The target was an SIS domain-containing protein from Candidatus Coproplasma.

Target sequence: MENKSKAESYIGFCLRARKITLGTGAVDCLKRGVCLIIVCSTGSQNCFSLAQKFARRHSCPLMVCHCGLGRAVNKPGCKIAAVTDFQLAKAIVGAADENFELYAGGIN

Starting nanobody (VHH), numbered sequentially along the chain: QVQLVESGGGLVRTGGSLRLSCAASGSNSSILQAKWYRQAPGLQREWIATIYNTGKNRYASSVEGRFTGSRENEETVYLYLNNLEPEDTAVYYCEVIAESTFESYWGQGTQVTVSS

Structure prediction before any mutation:
Amino acid sequence: MENKSKAESYIGFCLRARKITLGTGAVDCLKRGVCLIIVCSTGSQNCFSLAQKFARRHSCPLMVCHCGLGRAVNKPGCKIAAVTDFQLAKAIVGAADENFELYAGGIN
Amino acid sequence: QVQLVESGGGLVRTGGSLRLSCAASGSNSSILQAKWYRQAPGLQREWIATIYNTGKNRYASSVEGRFTGSRENEETVYLYLNNLEPEDTAVYYCEVIAESTFESYWGQGTQVTVSS
Repeated sequence: MENKSKAESYIGFCLRARKITLGTGAVDCLKRGVCLIIVCSTGSQNCFSLAQKFARRHSCPLMVCHCGLGRAVNKPGCKIAAVTDFQLAKAIVGAADENFELYAGGIN
Repeated sequence: QVQLVESGGGLVRTGGSLRLSCAASGSNSSILQAKWYRQAPGLQREWIATIYNTGKNRYASSVEGRFTGSRENEETVYLYLNNLEPEDTAVYYCEVIAESTFESYWGQGTQVTVSS
């Protein structure tokens, strides 16, 4: 049985604390306070491009979830999420691993 | 301020091996994640490896099985290049995301030249 990554555990805390916004449309509506964008590796190229746009817009890191974002956030089909708490975003980024791969922020 | 230095490049014959090094220095220079890229003359920069704190790495299909990344310590990662071919000739770059800043830093690059 594989252990959950630390990043997934912190995402769970974001869910309980209501510091994470799920879904492309909802994330697109956010104006400020976005500290990390997470995109699912199973998303389309358009989905990935949109996540990069969101990360660039908010000048925050981008993270790719390779272990199924919908499962990690307990919302099947979720391809994009935004973390809206700085300390939790730092914790998630600091826990980057092969299942949650970090990309530098909106640079590019 | 984090500073990043790649080293270990050089001239080797086809089938040879090299070890590239990427070392971060400066205050609070611990590496959170490192990526290796290469750029051959006239081509776009190509991602080749990502090295995580966990020790489980990802590789581009063009180098998988031949190149191996490892983490020496909090400030240094390696890329072992094995079974080199002339097509591997390129400048190799390391991009590091520093734990303290969550920003990326790039080294100057190290030249690898593979002769027949």

All structures and binding effects described here were computed, and only experiments could confirm them.

Serine in place of Thr54, in the binder's CDR2, left predicted binding about the same. The threonine had rested against target Asp97 and donated a hydrogen bond to Glu98, whereas the serine only grazed Asp97. Those contacts apparently contributed little, and the starting sequence remained the working design.

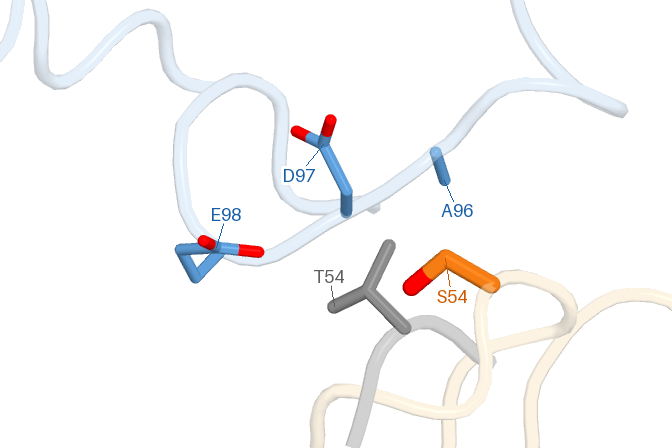
Serine in place of binder Thr54 near target Ala96, Asp97 and Glu98, with the old side chain in gray, the new one in orange and target residues in blue. Only one of the repeated predictions is pictured each time, with dashes for its possible hydrogen bonds; the description keeps to bonds found in a majority of the models.

With glycine in place of Glu103, in CDR3, computed binding went up. The glutamate had made no lasting contact with the target, and the glycine lay only lightly against target Ile107 and Asn108. Elsewhere, binder Ser104 gained a backbone hydrogen bond to Asn108, and binder Leu32 came to rest on target Leu102. Removing an unpaired charge and making the backbone more flexible may have let the neighboring residues settle closer. This mutant became the working design.

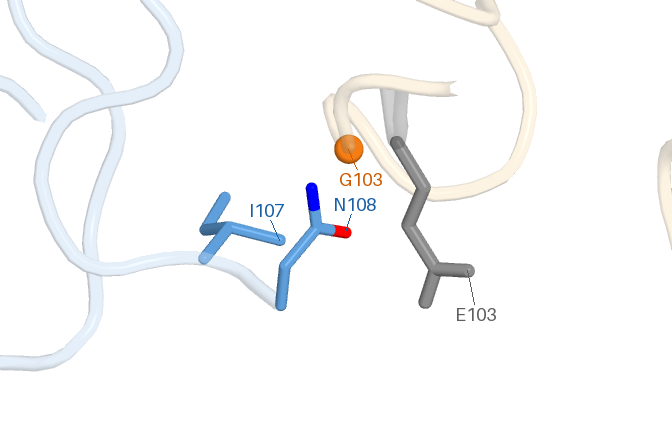
Glycine in place of binder Glu103, with target Ile107 and Asn108.

Glycine in place of Lys56, in CDR2, was predicted to weaken binding. The lysine had formed a salt bridge with target Glu2 and lain against Glu98, pairing a positive charge with an acidic part of the surface. Glycine could do neither, and the mutant could not be placed reliably on the target. At this stage the pose may have depended on that salt bridge, and the lysine was retained.

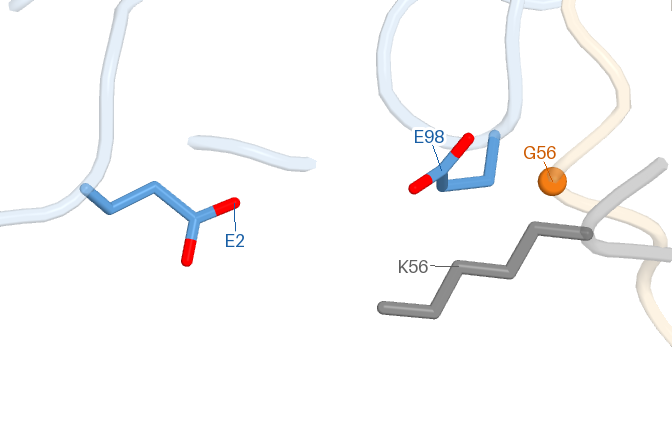
Glycine in place of binder Lys56, with target Glu2 and Glu98.

A mutant combining proline in place of Ser30 (CDR1), serine in place of Asn53, glycine in place of Lys56 and valine in place of Gly103 was predicted to bind more weakly. Its position on the target was uncertain. Binder Ser30 had made no steady contact, Asn53 had only brushed target Gly94, and Gly103 had been in slight contact with target Ile107 and Asn108. Losing the lysine's salt bridge could have been enough to explain the result, so little could be learned about the other mutations.

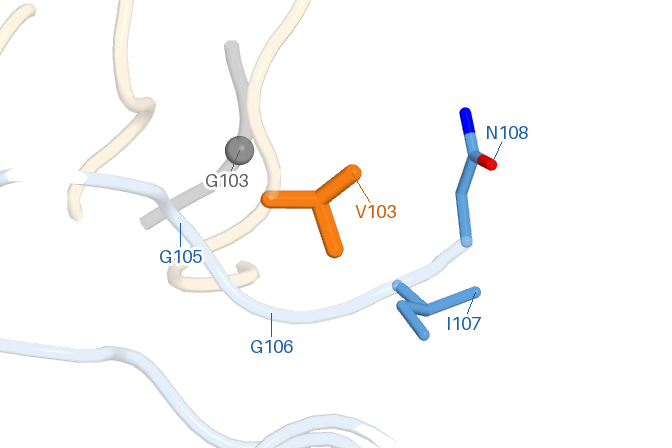
Valine in place of binder Gly103, with target Gly105, Gly106, Ile107 and Asn108.

Lysine in place of Ile97, in CDR3, sent computed binding sharply down. The isoleucine had packed against target Leu102 and Ala104, along a short strand and the loop following it. No dependable binding arrangement was found with lysine. The likely cause was the exchange of a branched hydrocarbon for a long, charged side chain, which is costly to bury against nonpolar residues.

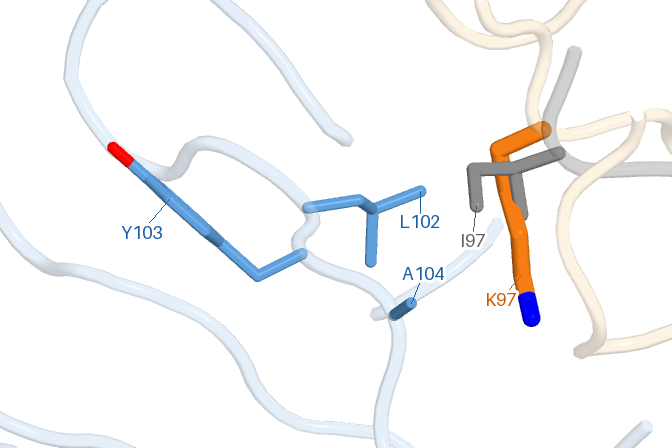
Lysine in place of binder Ile97, with target Leu102, Tyr103 and Ala104.

Glutamate in place of Leu32 (CDR1), together with isoleucine in place of Phe102, lysine in place of Gly103 and aspartate in place of Ser104 (all CDR3), was expected to hurt binding greatly. The model gave no trustworthy complex. In the working design, binder Leu32 had covered target Leu102, binder Phe102 had contacted target Pro61, Lys90, Val93 and Ile107, and binder Ser104 had hydrogen bonded to Asn108. Putting a charge on a hydrophobic contact and shrinking the aromatic residue were both plausible liabilities, but their effects could not be separated from those of the other mutations.

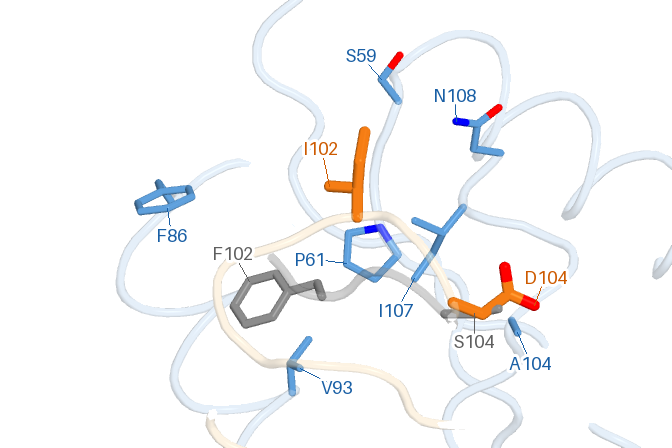
Isoleucine in place of binder Phe102 and aspartate in place of Ser104, with target residues including Pro61, Val93, Ile107 and Asn108.

On its own, aspartate in place of Ser104 lowered computed binding. The serine's hydrogen bonds to target Asn108 gave way to packing against target Ala104. Binder Phe102 picked up a contact with target Phe86, but binder Leu32 lost its hold on target Leu102. The drop may have reflected that lost hydrophobic contact, or the cost of placing a carboxylate beside a nonpolar residue with no positive partner.

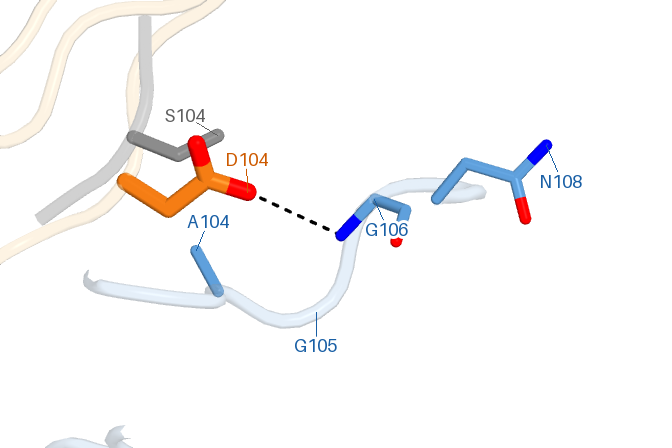
Aspartate in place of binder Ser104, with target Ala104, Gly105, Gly106 and Asn108.

The combination of glycine in place of Lys56, tyrosine in place of Phe102 and leucine in place of Gly103 was predicted to weaken binding. The salt bridge to target Glu2 disappeared, as did the backbone hydrogen bond from binder Ser104 to Asn108. The tyrosine kept target Pro61 and Val93 but not Lys90 or Ile107, the latter now contacted by the leucine. Binder Thr54 gained packing on target Ala95 and a hydrogen bond to the Ala96 backbone, and binder Arg58 bonded to His66. These gains evidently did not offset the losses.

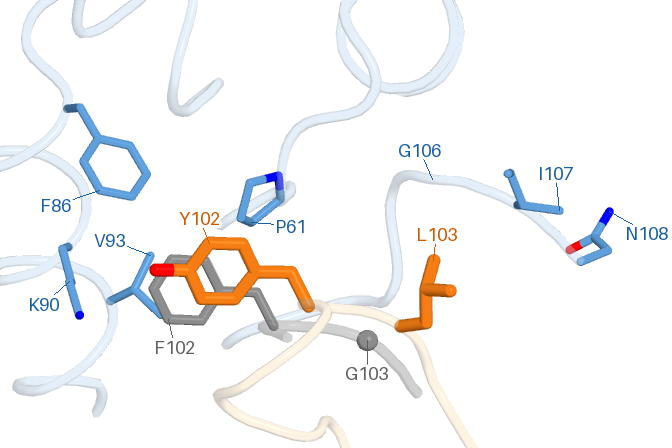
Tyrosine in place of binder Phe102 and leucine in place of Gly103, with target residues including Pro61, Lys90, Val93 and Ile107.

Threonine in place of Ser104 made no appreciable difference to predicted binding. Like aspartate, it packed on target Ala104 and gave up the hydrogen bonds to Asn108. Meanwhile, binder Tyr52 formed a hydrogen bond to target Glu101, and binder Arg58 formed one to the backbone of Glu98. The Asn108 bonds therefore seemed replaceable, and their loss alone probably did not explain the aspartate result. The working design kept its serine.

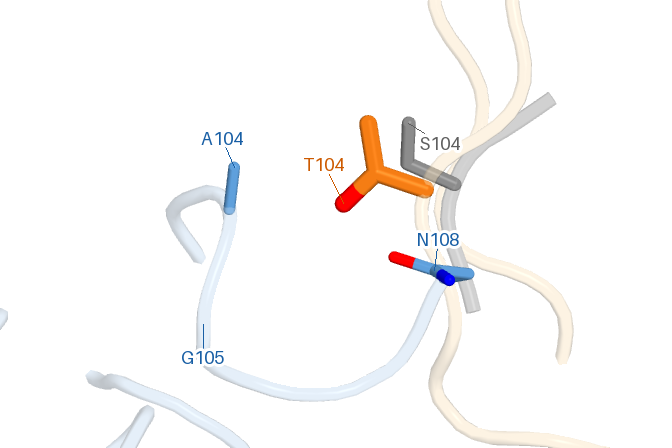
Threonine in place of binder Ser104, with target Ala104, Gly105 and Asn108.

Computed binding went down for a mutant with glycine in place of Lys56, arginine in place of Ser100, tyrosine in place of Phe102 and alanine in place of Gly103. Binder position 56 lost its target contacts, and the arginine in CDR3 found no partner. The tyrosine packed only on target Pro61, while the alanine skimmed target Ala104, Ile107 and Asn108. Binder Thr54 again reached Ala95 and the Ala96 backbone. The missing salt bridge and reduced aromatic packing were both possible causes.

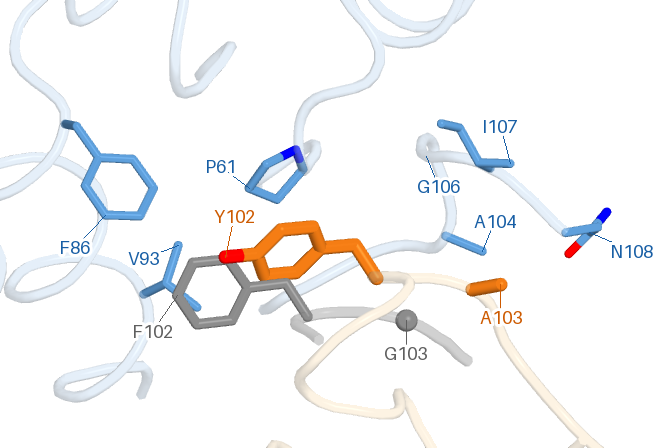
Tyrosine in place of binder Phe102 and alanine in place of Gly103, with target residues including Pro61, Val93, Ala104 and Ile107.

A mutant with phenylalanine in place of Leu32 was predicted to bind far more weakly, and its placement on the target was unreliable. The leucine had packed on target Leu102, close to the helix bearing Val93 and Gly94. Because phenylalanine is also hydrophobic, the difficulty was probably one of shape, with a larger, rigid ring unable to fit the space that leucine occupied.

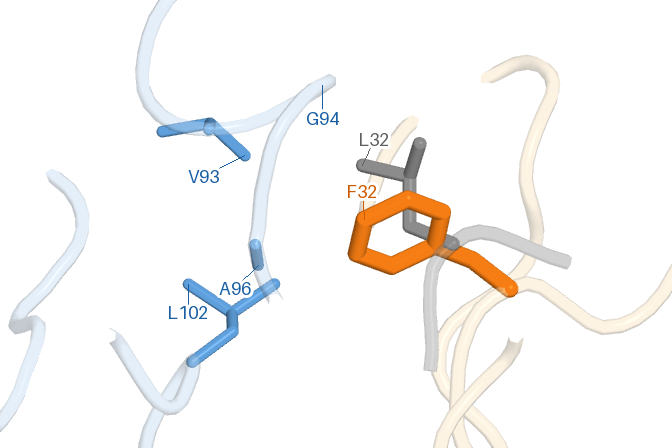
Phenylalanine in place of binder Leu32, with target Val93, Gly94, Ala96 and Leu102.

Phenylalanine in place of Tyr52, serine in place of Asn53 and valine in place of Asn57 (all CDR2), combined with tyrosine in place of Phe102, were predicted to strengthen binding. The ring at binder position 52 stayed on target Asp97, Glu98 and Glu101 and added Ala96. Ser53 hydrogen bonded to the backbone of target Val93, while Val57, like the asparagine before it, made no steady contact. Binder Tyr102 packed on target Cys60 and Pro61 and made a backbone-to-backbone hydrogen bond with Gly105.

Binder Thr54 also gained its contacts with target Ala95 and Ala96, although binder Lys35 stopped packing on Glu101 and Ser104 lost its backbone bond to Asn108. A closer fit of CDR2 along the target's helix and adjoining loop may have driven the gain, but no single mutation could be credited. All four entered the working design.

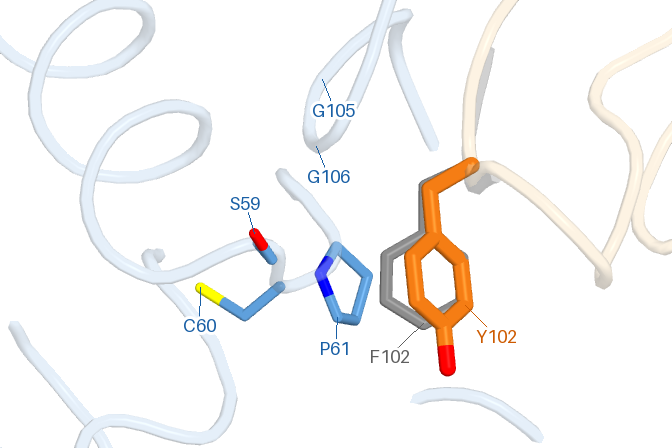
Tyrosine in place of binder Phe102, with the old binder laid onto the new pose, beside target Ser59, Cys60, Pro61, Gly105 and Gly106.

Serine in place of Ala98, in CDR3, left computed binding essentially unchanged. Neither residue made steady contact with the target, so the added hydroxyl had no partner across the interface. The working design stayed as it was.

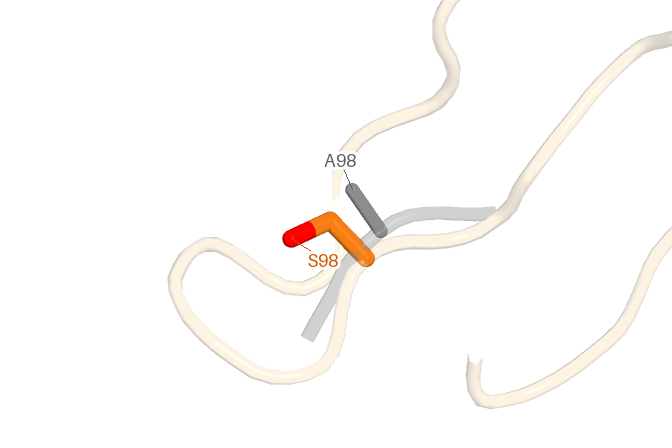
Serine in place of binder Ala98, with no target residue near enough to be drawn.

Proline in place of Leu32, glutamate in place of Phe52 and phenylalanine in place of Gly103 together caused a large fall in computed binding. No credible complex emerged. Binder Leu32 had packed on target Val93 and Leu102, and Phe52 on Ala96, Asp97, Glu98 and Glu101, while Gly103 had no steady contact in this working design. Proline could have distorted CDR1, and glutamate would probably have been repelled by the acidic residues around position 52. The individual contributions remained unresolved.

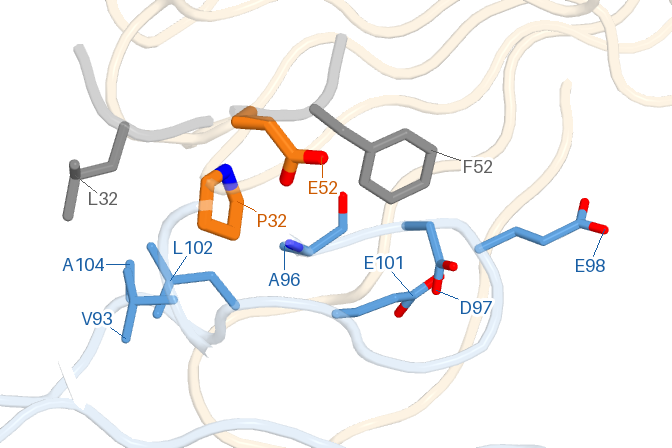
Glutamate in place of binder Phe52 and proline in place of Leu32, with target residues including Val93, Asp97, Glu98, Glu101 and Leu102.

A CDR3 mutant with valine in place of Ile97, tyrosine in place of Thr101 and arginine in place of Ser104 was predicted to bind much more weakly. The valine contacted target Leu102 instead of Tyr103 and Ala104, and the tyrosine lost the threonine's slight contact with Ile107. The arginine packed on target Ala104 and hydrogen bonded to the backbone there and at Ile107. However, the binder shifted, and its Phe52, Ser53 and Thr54 lost their contacts with target Ala96, Val93 and Ala95, respectively. The new CDR3 bonds seemed to come at the expense of the CDR2 fit.

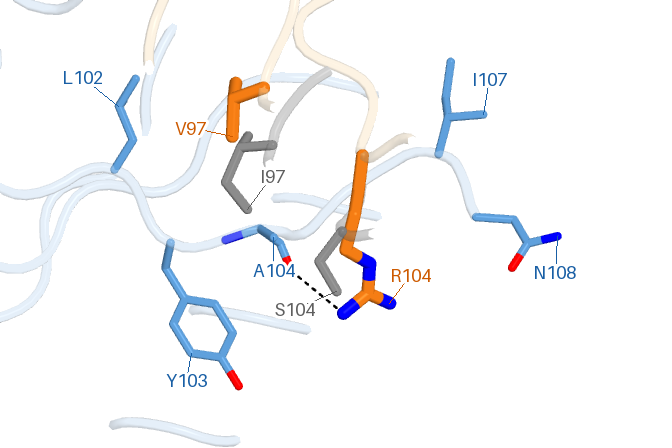
Arginine in place of binder Ser104 and valine in place of Ile97, with target Leu102, Tyr103, Ala104, Ile107 and Asn108.

Arginine in place of Lys35 (CDR1), with serine in place of Ala98 and alanine in place of Glu99 (both CDR3), was expected to help binding. The arginine preserved the lysine's salt bridge with target Glu101, added a hydrogen bond to the backbone of Leu102 and packed on Tyr103. Its broad guanidinium group is well suited to engaging several partners at once. Binder positions 98 and 99 made no steady contact before or after. Arginine was the most plausible source of the gain, although it was not tested alone and removing the charge of Glu99 may also have mattered. The three mutations were carried forward.

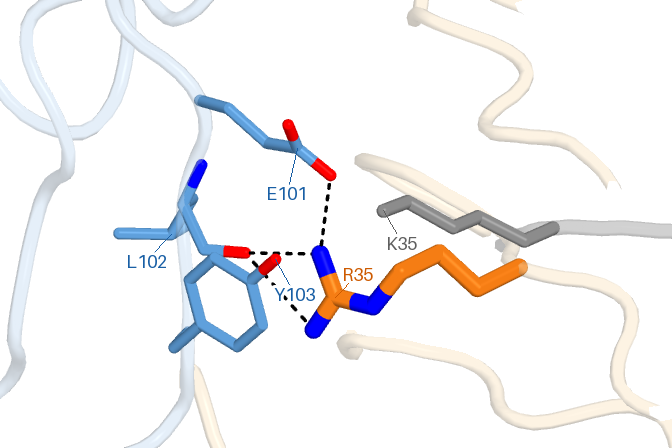
Arginine in place of binder Lys35, with target Glu101, Leu102 and Tyr103.

Glycine in place of Lys56, introduced into this working design, raised computed binding, reversing its earlier effect. By now the lysine no longer formed a salt bridge with target Glu2 and merely lay against Glu98. The glycine retained a faint contact with Glu98, and binder Leu32 gained packing on target Gly94. With the salt bridge already gone, removing the side chain probably cost little and may have let the binder seat more closely. This mutant became the working design.

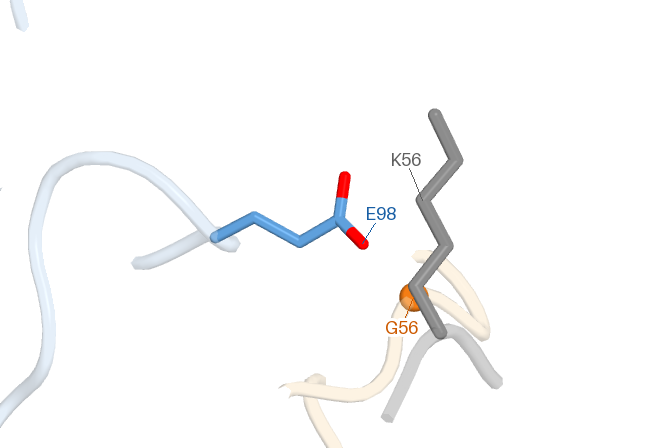
Glycine in place of binder Lys56, with target Glu98.

Tyrosine in place of Arg58 (CDR2), valine in place of Ile97, phenylalanine in place of Tyr102 and tyrosine in place of Gly103 were together predicted to weaken binding severely. The mutant had no well-defined position on the target. Binder Arg58 had packed on target His66 and Glu98 and bonded to the Glu98 backbone. Binder Ile97 had covered target Leu102 and Tyr103, and binder Tyr102 had rested on Val93. Losing a positive charge near the acidic loop, shortening the isoleucine or crowding position 103 could each have contributed.

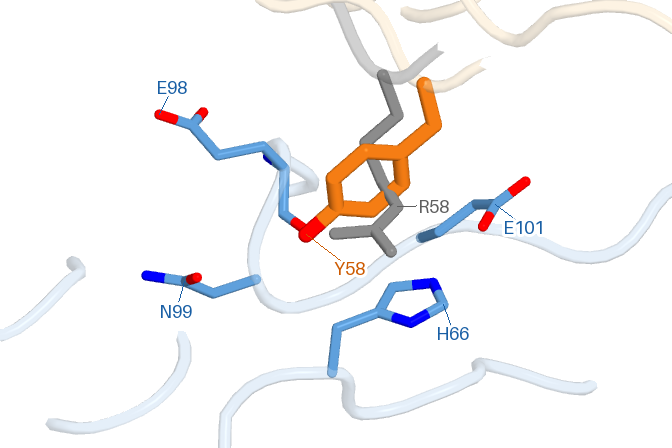
Tyrosine in place of binder Arg58, with target His66, Glu98, Asn99 and Glu101.

With proline in place of Phe52, computed binding dropped steeply and no reliable complex was obtained. The phenylalanine had spread across target Asp97, Glu98 and Glu101, as tyrosine had before it. Proline offered far less surface and restricted the backbone, so it probably both removed this packing and altered the shape of CDR2.

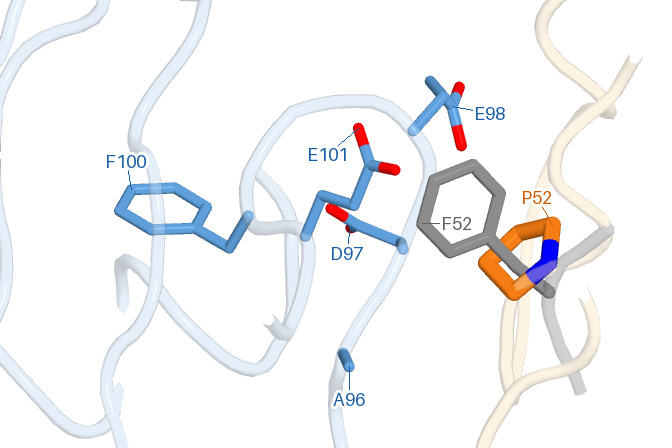
Proline in place of binder Phe52, with target Ala96, Asp97, Glu98, Phe100 and Glu101.

The best design overall carried Arg35, Phe52, Ser53, Gly56, Val57, Ser98, Ala99, Tyr102 and Gly103 as its changes from the start. It was predicted to bind far more tightly than the starting nanobody, and its interface was modelled with confidence.

Final sequence: QVQLVESGGGLVRTGGSLRLSCAASGSNSSILQARWYRQAPGLQREWIATIFSTGGVRYASSVEGRFTGSRENEETVYLYLNNLEPEDTAVYYCEVISASTYGSYWGQGTQVTVSS

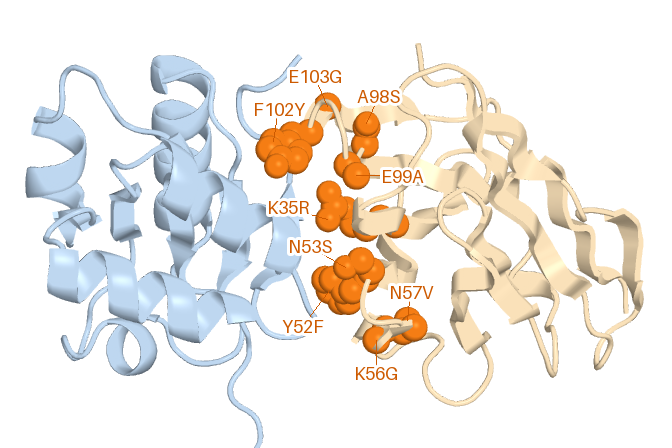
The whole final complex, with the target in pale blue, the binder in pale orange and side chains that differ from the start as orange spheres.

The predictions favored a binder that covered the target from the helix at Val93 and Gly94, through the acidic loop at Asp97 and Glu98, to the strand from Glu101 to Tyr103. The nonpolar part of this site was best served by aliphatic side chains, with binder Leu32 on target Val93, Gly94 and Leu102, and binder Ile97 on target Leu102 and Tyr103. The strand suited hydrogen bond donors and a positive charge: binder Arg35 and Thr50 engaged Glu101, while Arg35 and Gln33 bonded to the backbone of target Leu102. The acidic loop was matched by an aromatic ring at binder position 52 and by Arg58, which also reached target His66. An aromatic residue at binder position 102 completed the cover of Val93.

The predictions also favored glycine at binder position 103, although larger replacements for it were tried only in combinations, and glycine at position 56 only once the lysine's salt bridge had lapsed. They argued against a bulky ring at binder position 32, a lysine at 97, a proline at 52 and an aspartate at 104, and against new CDR3 contacts that came with CDR2 pulling away from the target.